Mutating a minibinder against a Caulobacteraceae beta-helix repeat protein

The target is a right-handed parallel beta-helix repeat-containing protein from Caulobacteraceae, or possibly one domain of it.

Target sequence: MTDAANPILTLEPLGPGPTYTRINIWLPQLYIESARAGSQVIENRRFEGCLFEGPAVIIPVARCEFNGCDLGDQQGDPRSLMLAPLGKNRVVGPIAFKNCQFINCRFLGVGFTGEPAFLDDLTQAISGGAAQ

Starting binder: NPVFDLDAFLEFIERLVAGEVTLSEFRKFVRGQTRAVEKSAEELGEEVVERLLEFIKRFYERVMRRARRQ

Here is the predicted structure of the unmutated complex.
Amino acid sequence: MTDAANPILTLEPLGPGPTYTRINIWLPQLYIESARAGSQVIENRRFEGCLFEGPAVIIPVARCEFNGCDLGDQQGDPRSLMLAPLGKNRVVGPIAFKNCQFINCRFLGVGFTGEPAFLDDLTQAISGGAAQ
Amino acid sequence: NPVFDLDAFLEFIERLVAGEVTLSEFRKFVRGQTRAVEKSAEELGEEVVERLLEFIKRFYERVMRRARRQ
């Protein structure tokens, strides 16, 4: 009658990088692995053909490149992810990226924030990145 | 009035990445978050509720696909 043991769930690590090729990246996991390694900013990484999955908001704070990326139904304005109706900004804290390249990547359930010029460029990436 | 709380999700994910979450705890968390979103439907509106439920569904599927037992 007693059920089987109640196992612990363990996630396979994303690995140390700095180049990630054609893998799925759960952004909260990437952030937490980096923070546990001593850095709350994701720096100096190259992502090629990766699928990024949320829930998370990305803020590219310096020297980030997005090329050939597909954001699906996502939007670049973090306020569109506001989940509290009365003006509270309840966004999962922005994950900062510095000196990272995102080449031919896809983003699912991910919000973006940053300078207006960056958000305009990101809108262009949405238009050009829908390969599949 | 409680609404969907993304900070609670991040804290739970932190425990999950650290290997501190049992299967039972995970299922209870997902059911609780789903119920909270449904309870807030009048406040959030249909489109927001649909997006939040889809997030929770994908979160559940992602963890179940990625996680190893024990």
């Amino acid at each position: 009658m007693t059920d089987a043991a109640n196992p612990i769930l363990t996630l396979e690590p994303l690995g140390p990088g700095p180049t990630y090729t054609r893998i799925n990246i759960w952004l909260p996991q990437l952030y937490i692995e980096s923070a546990r390694a001593g850095s709350q900013v994701i720096e100096n990484r190259r992502f090629e053909g990766c699928l990024f999955e949320g829930p998370a908001v990305i803020i590219p704070v310096a020297r980030c490149e997005f090329n050939g990326c597909d954001l699906g139904d996502q939007q670049g304005d973090p306020r569109s992810l506001m989940l509290a109706p009365l003006g509270k900004n309840r966004v999962v804290g922005p994950i900062a990226f510095k000196n990272c390249q995102f080449i031919n990547c896809r983003f699912l359930g991910v919000g973006f924030t940053g300078e207006p010029a960056f958000l305009d460029d990101l809108t262009q990436a949405i238009s050009g990145g829908a390969a599949q | 009035n409680p609404v969907f709380d993304l900070d609670a999700f991040l804290e739970f994910i932190e425990r999950l990445v650290a290997g501190e979450v049992t299967l039972s705890e995970f299922r209870k968390f997902v059911r609780g978050q789903t119920r909270a979103v449904e309870k807030s439907a009048e406040e959030l509106g249909e489109e927001v509720v649909e997006r939040l439920l889809e997030f929770i569904k994908r979160f559940y599927e992602r963890v179940m696909r990625r996680a190893r037992r024990q």

Nothing here is measured: every structure and every effect on binding is a computed prediction.

Round 1 makes p.Ala18Val/p.Arg62Leu in the starting binder, our first template (the best design so far). Predicted binding strength seems level with the template's, so neither mutation is kept. Val18 rests against target Arg36, which alanine only grazed. Leu62 gives up arginine's salt bridge to target Glu53 but still packs against that residue and target Trp26. The bridge may be dispensable, or the two changes may cancel.

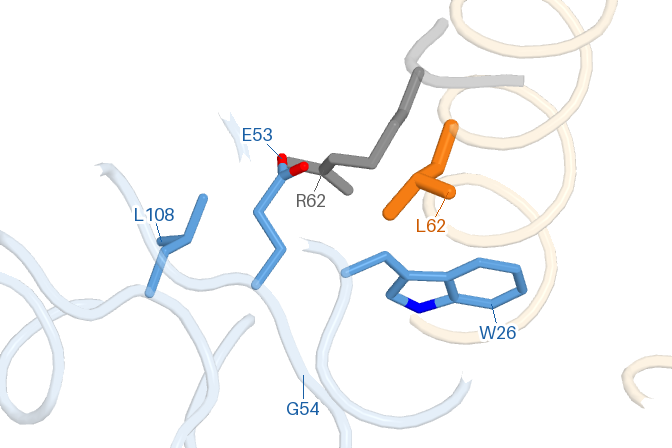
p.Arg62Leu beside target Trp26 and Glu53, with the old side chain gray, the new one orange and target residues blue. Only one of the repeated predictions is pictured each time, with dashes for its possible hydrogen bonds; some don't hold up in repeat predictions, and the text doesn't count them.

Round 2 introduces p.Glu14Pro/p.Leu16Glu/p.Leu52Lys/p.Phe59Lys, which severely impairs predicted binding and leaves no reliable pose. In the template, Glu14 touches target Ile32, Leu16 covers target Leu9 and Leu11, Leu52 meets target Leu83, and Phe59 meets target Trp26. Putting charges at three greasy contacts and a proline in the first helix offers several plausible causes.

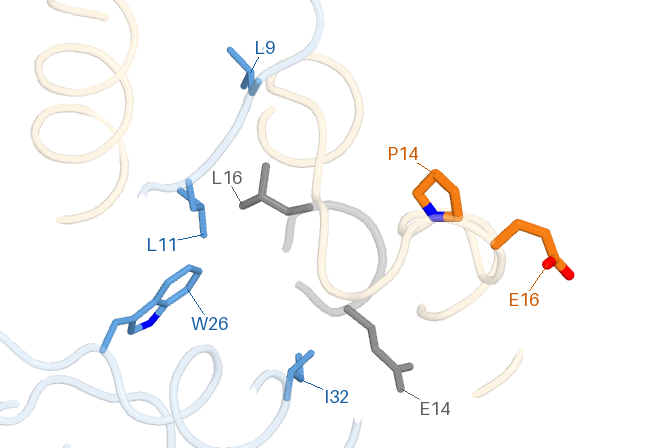
p.Leu16Glu and p.Glu14Pro, laid onto the template's pose, near target Leu9, Leu11, Trp26 and Ile32.

Round 3 tries p.Leu16Gly/p.Leu52Phe. My read of the prediction is a large loss in affinity, again without a trustworthy pose. Glycine removes the side chain that covers target Leu9 and Leu11 and tends to destabilize helices, while phenylalanine adds bulk where Leu52 meets target Leu83. Either could be responsible.

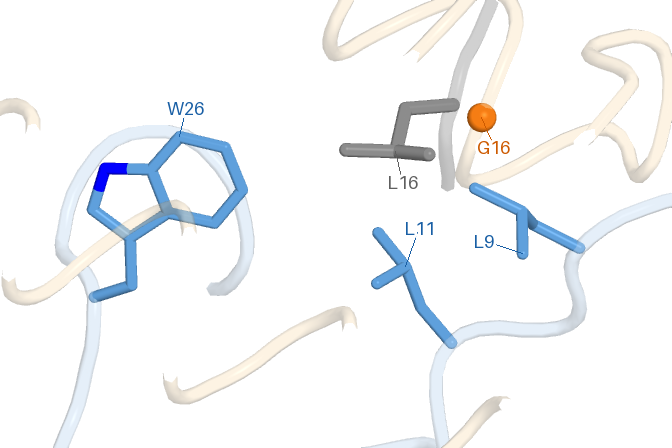
p.Leu16Gly with target Leu9, Leu11 and Trp26.

In round 4, the affinity of p.Leu16His/p.Phe26Trp is estimated to be far below the template's, and the binder cannot be placed with confidence. Binder Leu16 and Phe26 both lean on target Leu9. A polar ring at one position and a larger ring at the other may spoil this shared hydrophobic patch.

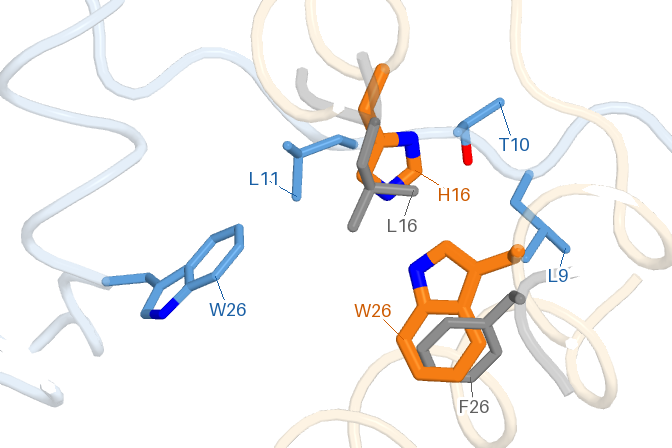
p.Leu16His and p.Phe26Trp around target Leu9, Thr10, Leu11 and Trp26.

Round 5 tests p.Glu14Lys/p.Gly19Asp/p.Val21Ala/p.Arg69Ser, and predicted binding seems much weaker, with no dependable pose. Glu14, beside target Ile32, reverses its charge. Side chains shrink at Val21, whose backbone hydrogen-bonds to target Leu9, and at Arg69, which lies on target Pro7. Gly19 hardly reaches the target, though replacing it could strain the binder's loop.

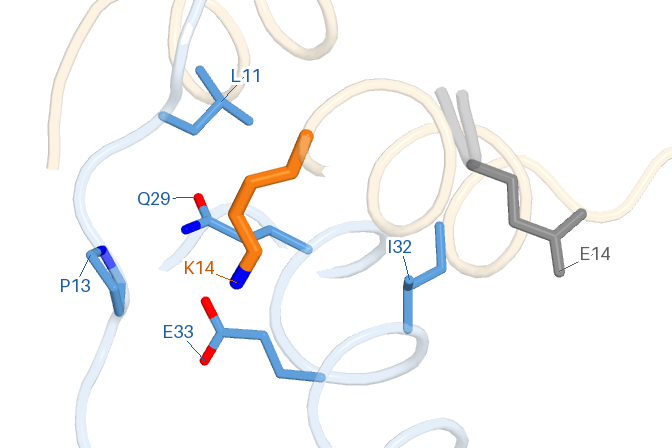
p.Glu14Lys, laid onto the template's pose, near target Gln29, Ile32 and Glu33.

Round 6 brings in p.Asp5His/p.Ser24Glu, with no real effect on predicted binding, and the template stays. Asp5 only brushes target Arg90, and histidine finds no lasting partner. Binder Glu24 keeps the hydrogen bond to target Asn6 that serine made through its backbone, which may explain why the swap is tolerated.

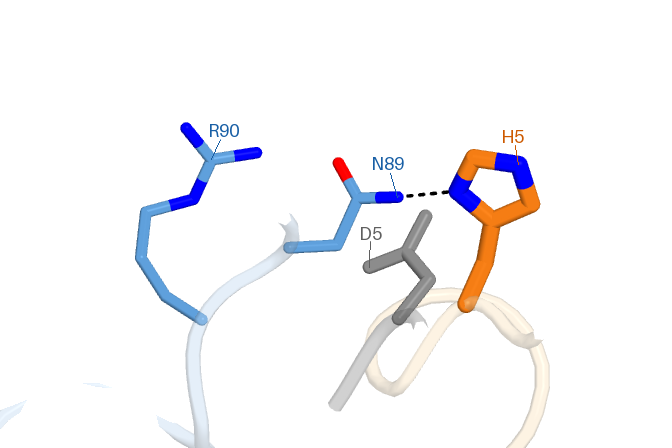
p.Asp5His near target Asn89 and Arg90.

Round 7 combines p.Ala18Ile/p.Leu52Tyr/p.Arg62Lys/p.Arg68Leu. I read this as a probable loss in predicted affinity. Tyr52 extends from target Leu83 to Met82 and Leu86, but the pose shifts. Lys62 keeps the salt bridge to target Glu53 while leaving target Trp26, and Ile18 makes no stable contact. The binder's tail also lets go: positions 68 and 70 lose their backbone bonds to target Thr10 and Ile8, and Arg69 leaves target Pro7. That lost strand pairing plausibly outweighs the new contacts.

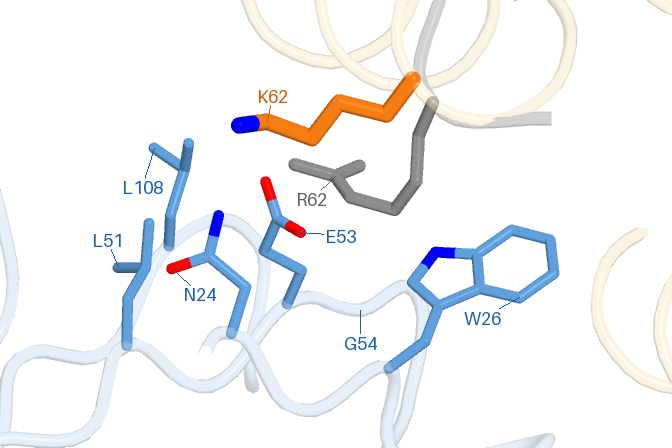
p.Arg62Lys with target Asn24, Trp26 and Glu53.

For round 8, p.Ile13Thr/p.Val17Phe/p.Arg51Gln/p.Arg66Leu, estimated affinity falls far below the template's and no convincing pose emerges. Threonine brings a hydroxyl to where Ile13 meets target Trp26 and Pro28, and phenylalanine may crowd Val17's place against target Gln29 and Ile32. Leucine cannot replace Arg66's hydrogen bond to the backbone of target Asn24. Arg51, at the fringe near target Ser80, is a less obvious suspect.

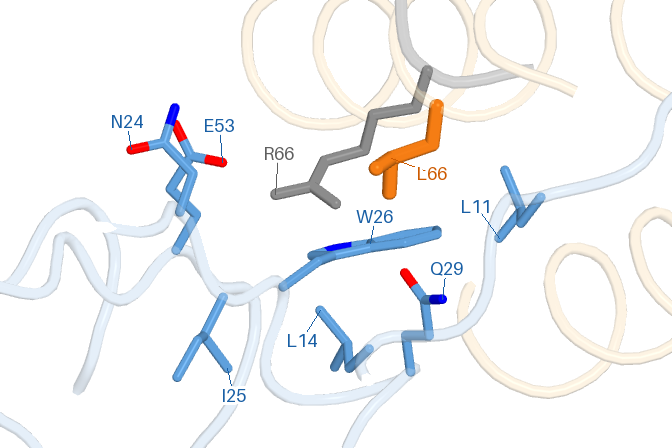
p.Arg66Leu, laid onto the template's pose, near target Asn24, Ile25 and Trp26.

Round 9 makes p.Leu16Tyr/p.Val21Ile/p.Arg51Leu/p.Leu52Phe, and modelled binding seems weaker than the template's. Tyr16 adds target Trp26 to leucine's contacts, Ile21 keeps its backbone bond, and Leu51 stays peripheral, but Phe52 loses target Leu83. The pose shifts, and although binder Arg58 gains a salt bridge to target Glu53, binder Arg66 and Ala67 lose target Asn24 and Leu9. The bulkier residues may be displacing the binder.

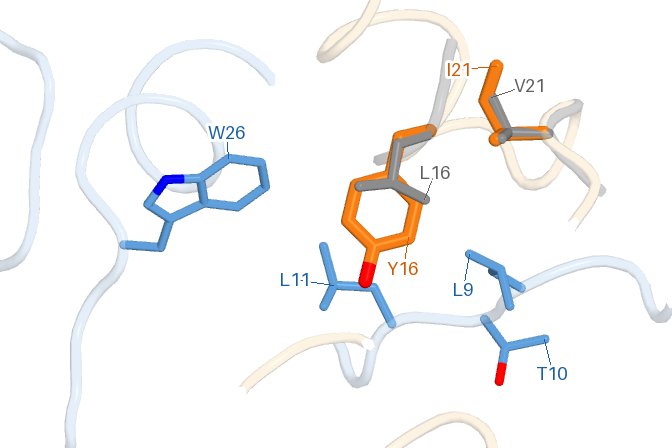
p.Leu16Tyr and p.Val21Ile beside target Leu9, Thr10, Leu11 and Trp26.

Round 10 introduces p.Leu6Tyr/p.Phe55Met/p.Arg62Ile/p.Arg69Ile, which improves predicted binding, and all four enter the template. Tyr6 stays on target Val92 but leaves Arg90. Met55 and Ile69 keep their predecessors' contacts with target Pro55 and Pro7. Ile62 packs against target Trp26 and Glu53 without the salt bridge, while binder Arg68 gains one to target Glu12. Isoleucine may suit these largely nonpolar spots better than arginine, but no single mutation can take the credit.

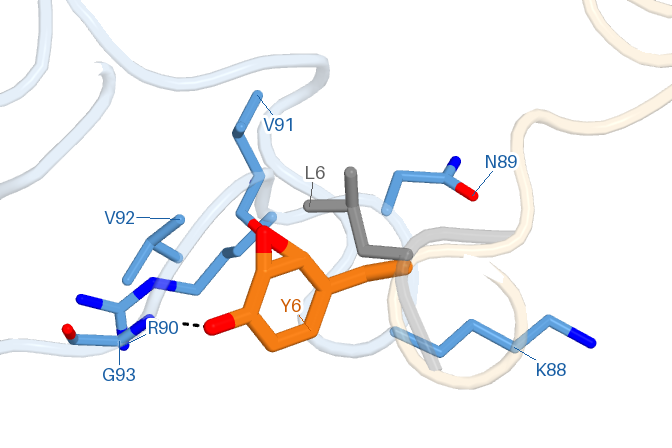
p.Leu6Tyr near target Arg90, Val92 and Gly93, with the old binder laid onto the new pose.

Round 11 tries p.Tyr6Phe/p.Leu16Tyr/p.Val21Met/p.Ser24Thr. My read is a large drop in predicted affinity, which the contacts do not explain. Phe6 still meets target Val92, Tyr16 again reaches target Trp26, Met21 keeps its backbone bond to target Leu9, and Thr24 adds a hydrogen bond to target Asn6. Notice that extra contacts need not make a better design.

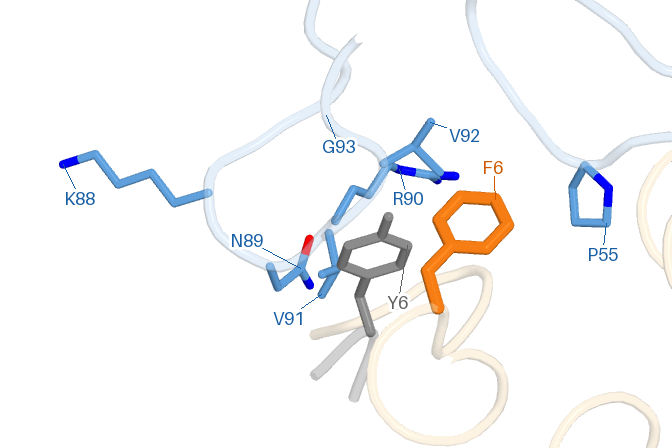
p.Tyr6Phe with target Pro55, Val92 and Gly93.

In round 12, p.Glu14Tyr/p.Met55Leu has an estimated affinity close to the template's and is set aside. Tyr14 still touches target Ile32 and trades glutamate's salt bridge with target Arg36 for packing against it, perhaps an even exchange. Leu55 covers target Pro55 as methionine did.

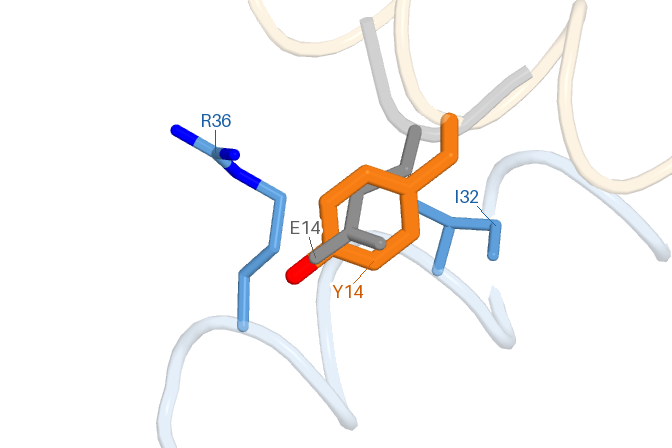
p.Glu14Tyr beside target Ile32 and Arg36.

Round 13 tests p.Val17Leu/p.Arg68His. Predicted binding seems stronger than the template's, so both carry forward. In the template, Val17 packs only against target Ile32, whereas the longer leucine also reaches target Leu11 and Gln29. Binder Tyr6, Ile13 and Glu14 gain contacts too. His68 keeps the backbone bond to target Thr10 but loses the salt bridge to target Glu12. Snugger packing along the first helix is the likelier cause, though it is not tested alone.

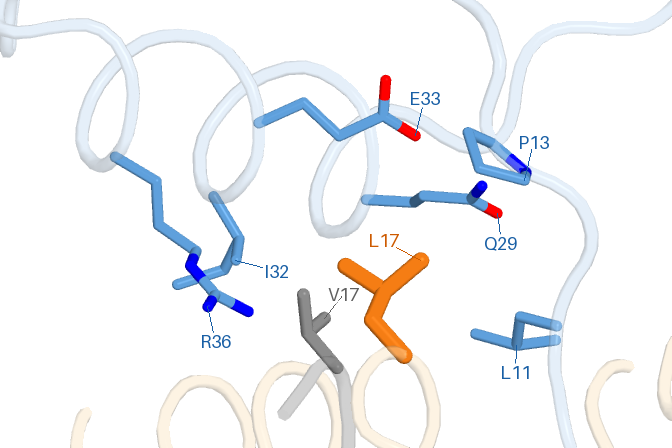
p.Val17Leu among target Leu11, Gln29, Ile32 and Glu33.

Round 14 introduces p.Leu10Met/p.Leu16His/p.Glu47Trp/p.Arg51Leu, which greatly impairs predicted binding. Met10 keeps leucine's contacts with target Pro28, Tyr31 and Ile32, Trp47 only skims the target, and Leu51 gains target Leu83. His16 stays on target Leu9 and Leu11 but loses the backbone bond to Leu11, while binder Thr22 loses its hydrogen bond to target Asn6 and binder Ile69 leaves target Leu9. Suspicion falls on position 16, since every variant replacing its leucine has fared worse, although always alongside other mutations.

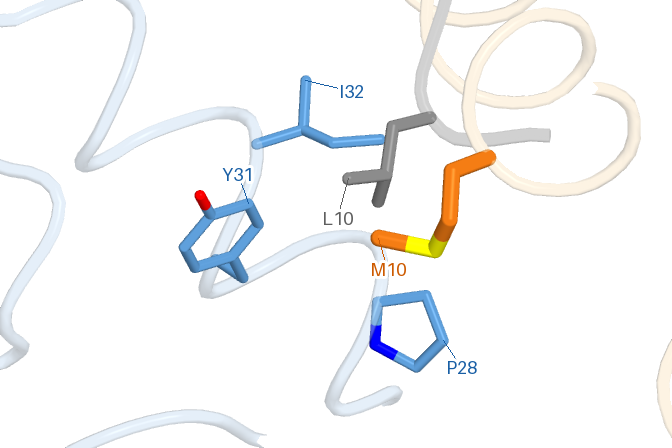
p.Leu10Met against target Pro28, Tyr31 and Ile32.

Round 15 combines p.Ala18Ile/p.Ser24Asn/p.His68Lys/p.Gln70Asn. I read the prediction as a probable gain in affinity, and this becomes the template. All three backbone bonds at binder positions 24, 68 and 70 survive, and each new side chain adds a polar contact: Asn24 hydrogen-bonds to target Asn6, Lys68 restores the salt bridge to target Glu12, and Asn70 hydrogen-bonds to target Thr10. Together these may secure the target's N-terminal stretch. Ile18 merely grazes target Arg36.

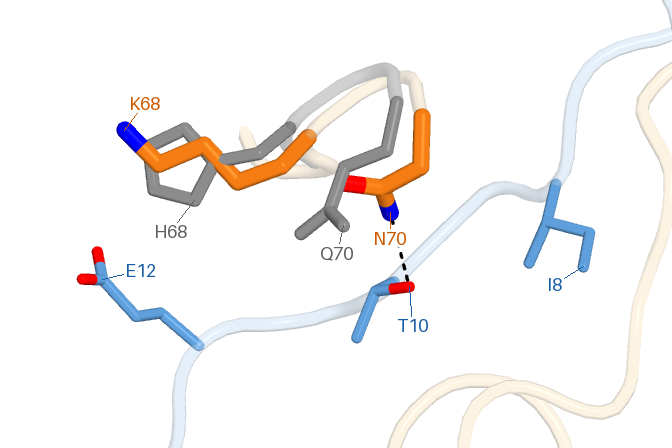
p.His68Lys and p.Gln70Asn along target Ile8, Thr10 and Glu12.

In round 16, the affinity of p.Gly19Glu/p.Thr22Ser is estimated to be about the template's, so neither is kept. Glu19, like glycine, scarcely meets the target, and Ser22 loses threonine's hydrogen bond and packing with target Asn6. Binder Ile18 and Glu20 gain packing while binder Ile13 and Leu17 lose some, so the changes may balance.

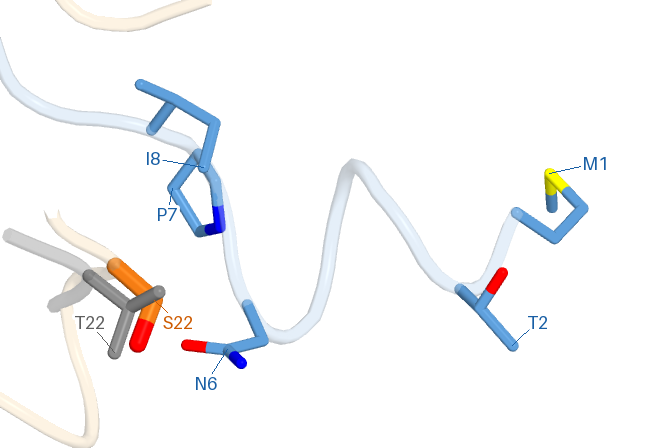
p.Thr22Ser near target Asn6, Pro7 and Ile8.

The best design overall is the round 15 variant, which builds on rounds 10 and 13. It has a confidently modelled interface and is predicted to bind far better than the starting binder.

Final binder: NPVFDYDAFLEFIERLLIGEVTLNEFRKFVRGQTRAVEKSAEELGEEVVERLLEMIKRFYEIVMRRAKIN

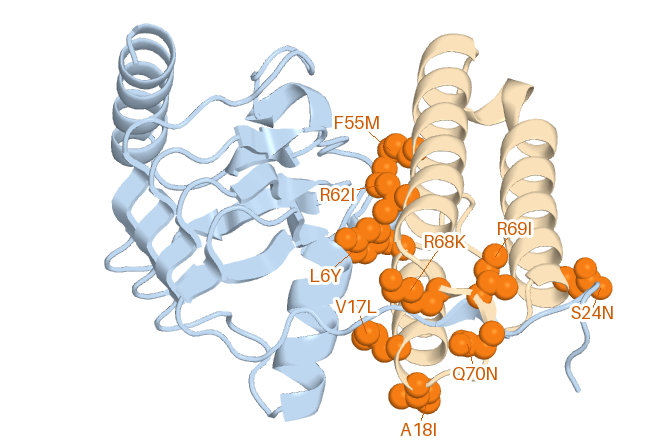
The final complex, with the target pale blue, the binder pale orange and side chains that differ from the start as orange spheres.

The predictions favor a binder that grips target Asn6 through Glu12 with backbone hydrogen bonds, here from binder positions 16, 21, 23, 24, 68 and 70. Short polar side chains at binder 22, 24 and 70 and a positive charge at 68 complement that grip, with hydrophobic Leu16, Phe26 and Ile69 covering target Leu9.

They also favor nonpolar packing beside it. Binder Leu10, Ile13 and Leu17 face the target helix around Pro28 and Ile32, while binder Phe59, Ile62 and Val63 surround target Trp26, where binder Arg66 also bonds to the backbone of target Asn24. Binder Tyr6 lies on target Val92 and bonds to the backbone of target Pro55, which accepts methionine or leucine from binder position 55. Salt bridges from binder 14 and 62 appear replaceable by packing.

The predictions disfavor replacing binder Leu16 or Val21, putting aromatic rings at 52, adding charge to the hydrophobic contacts, and loosening the tail's strand pairing. Because every round changes several residues, each of these preferences is an inference from combinations.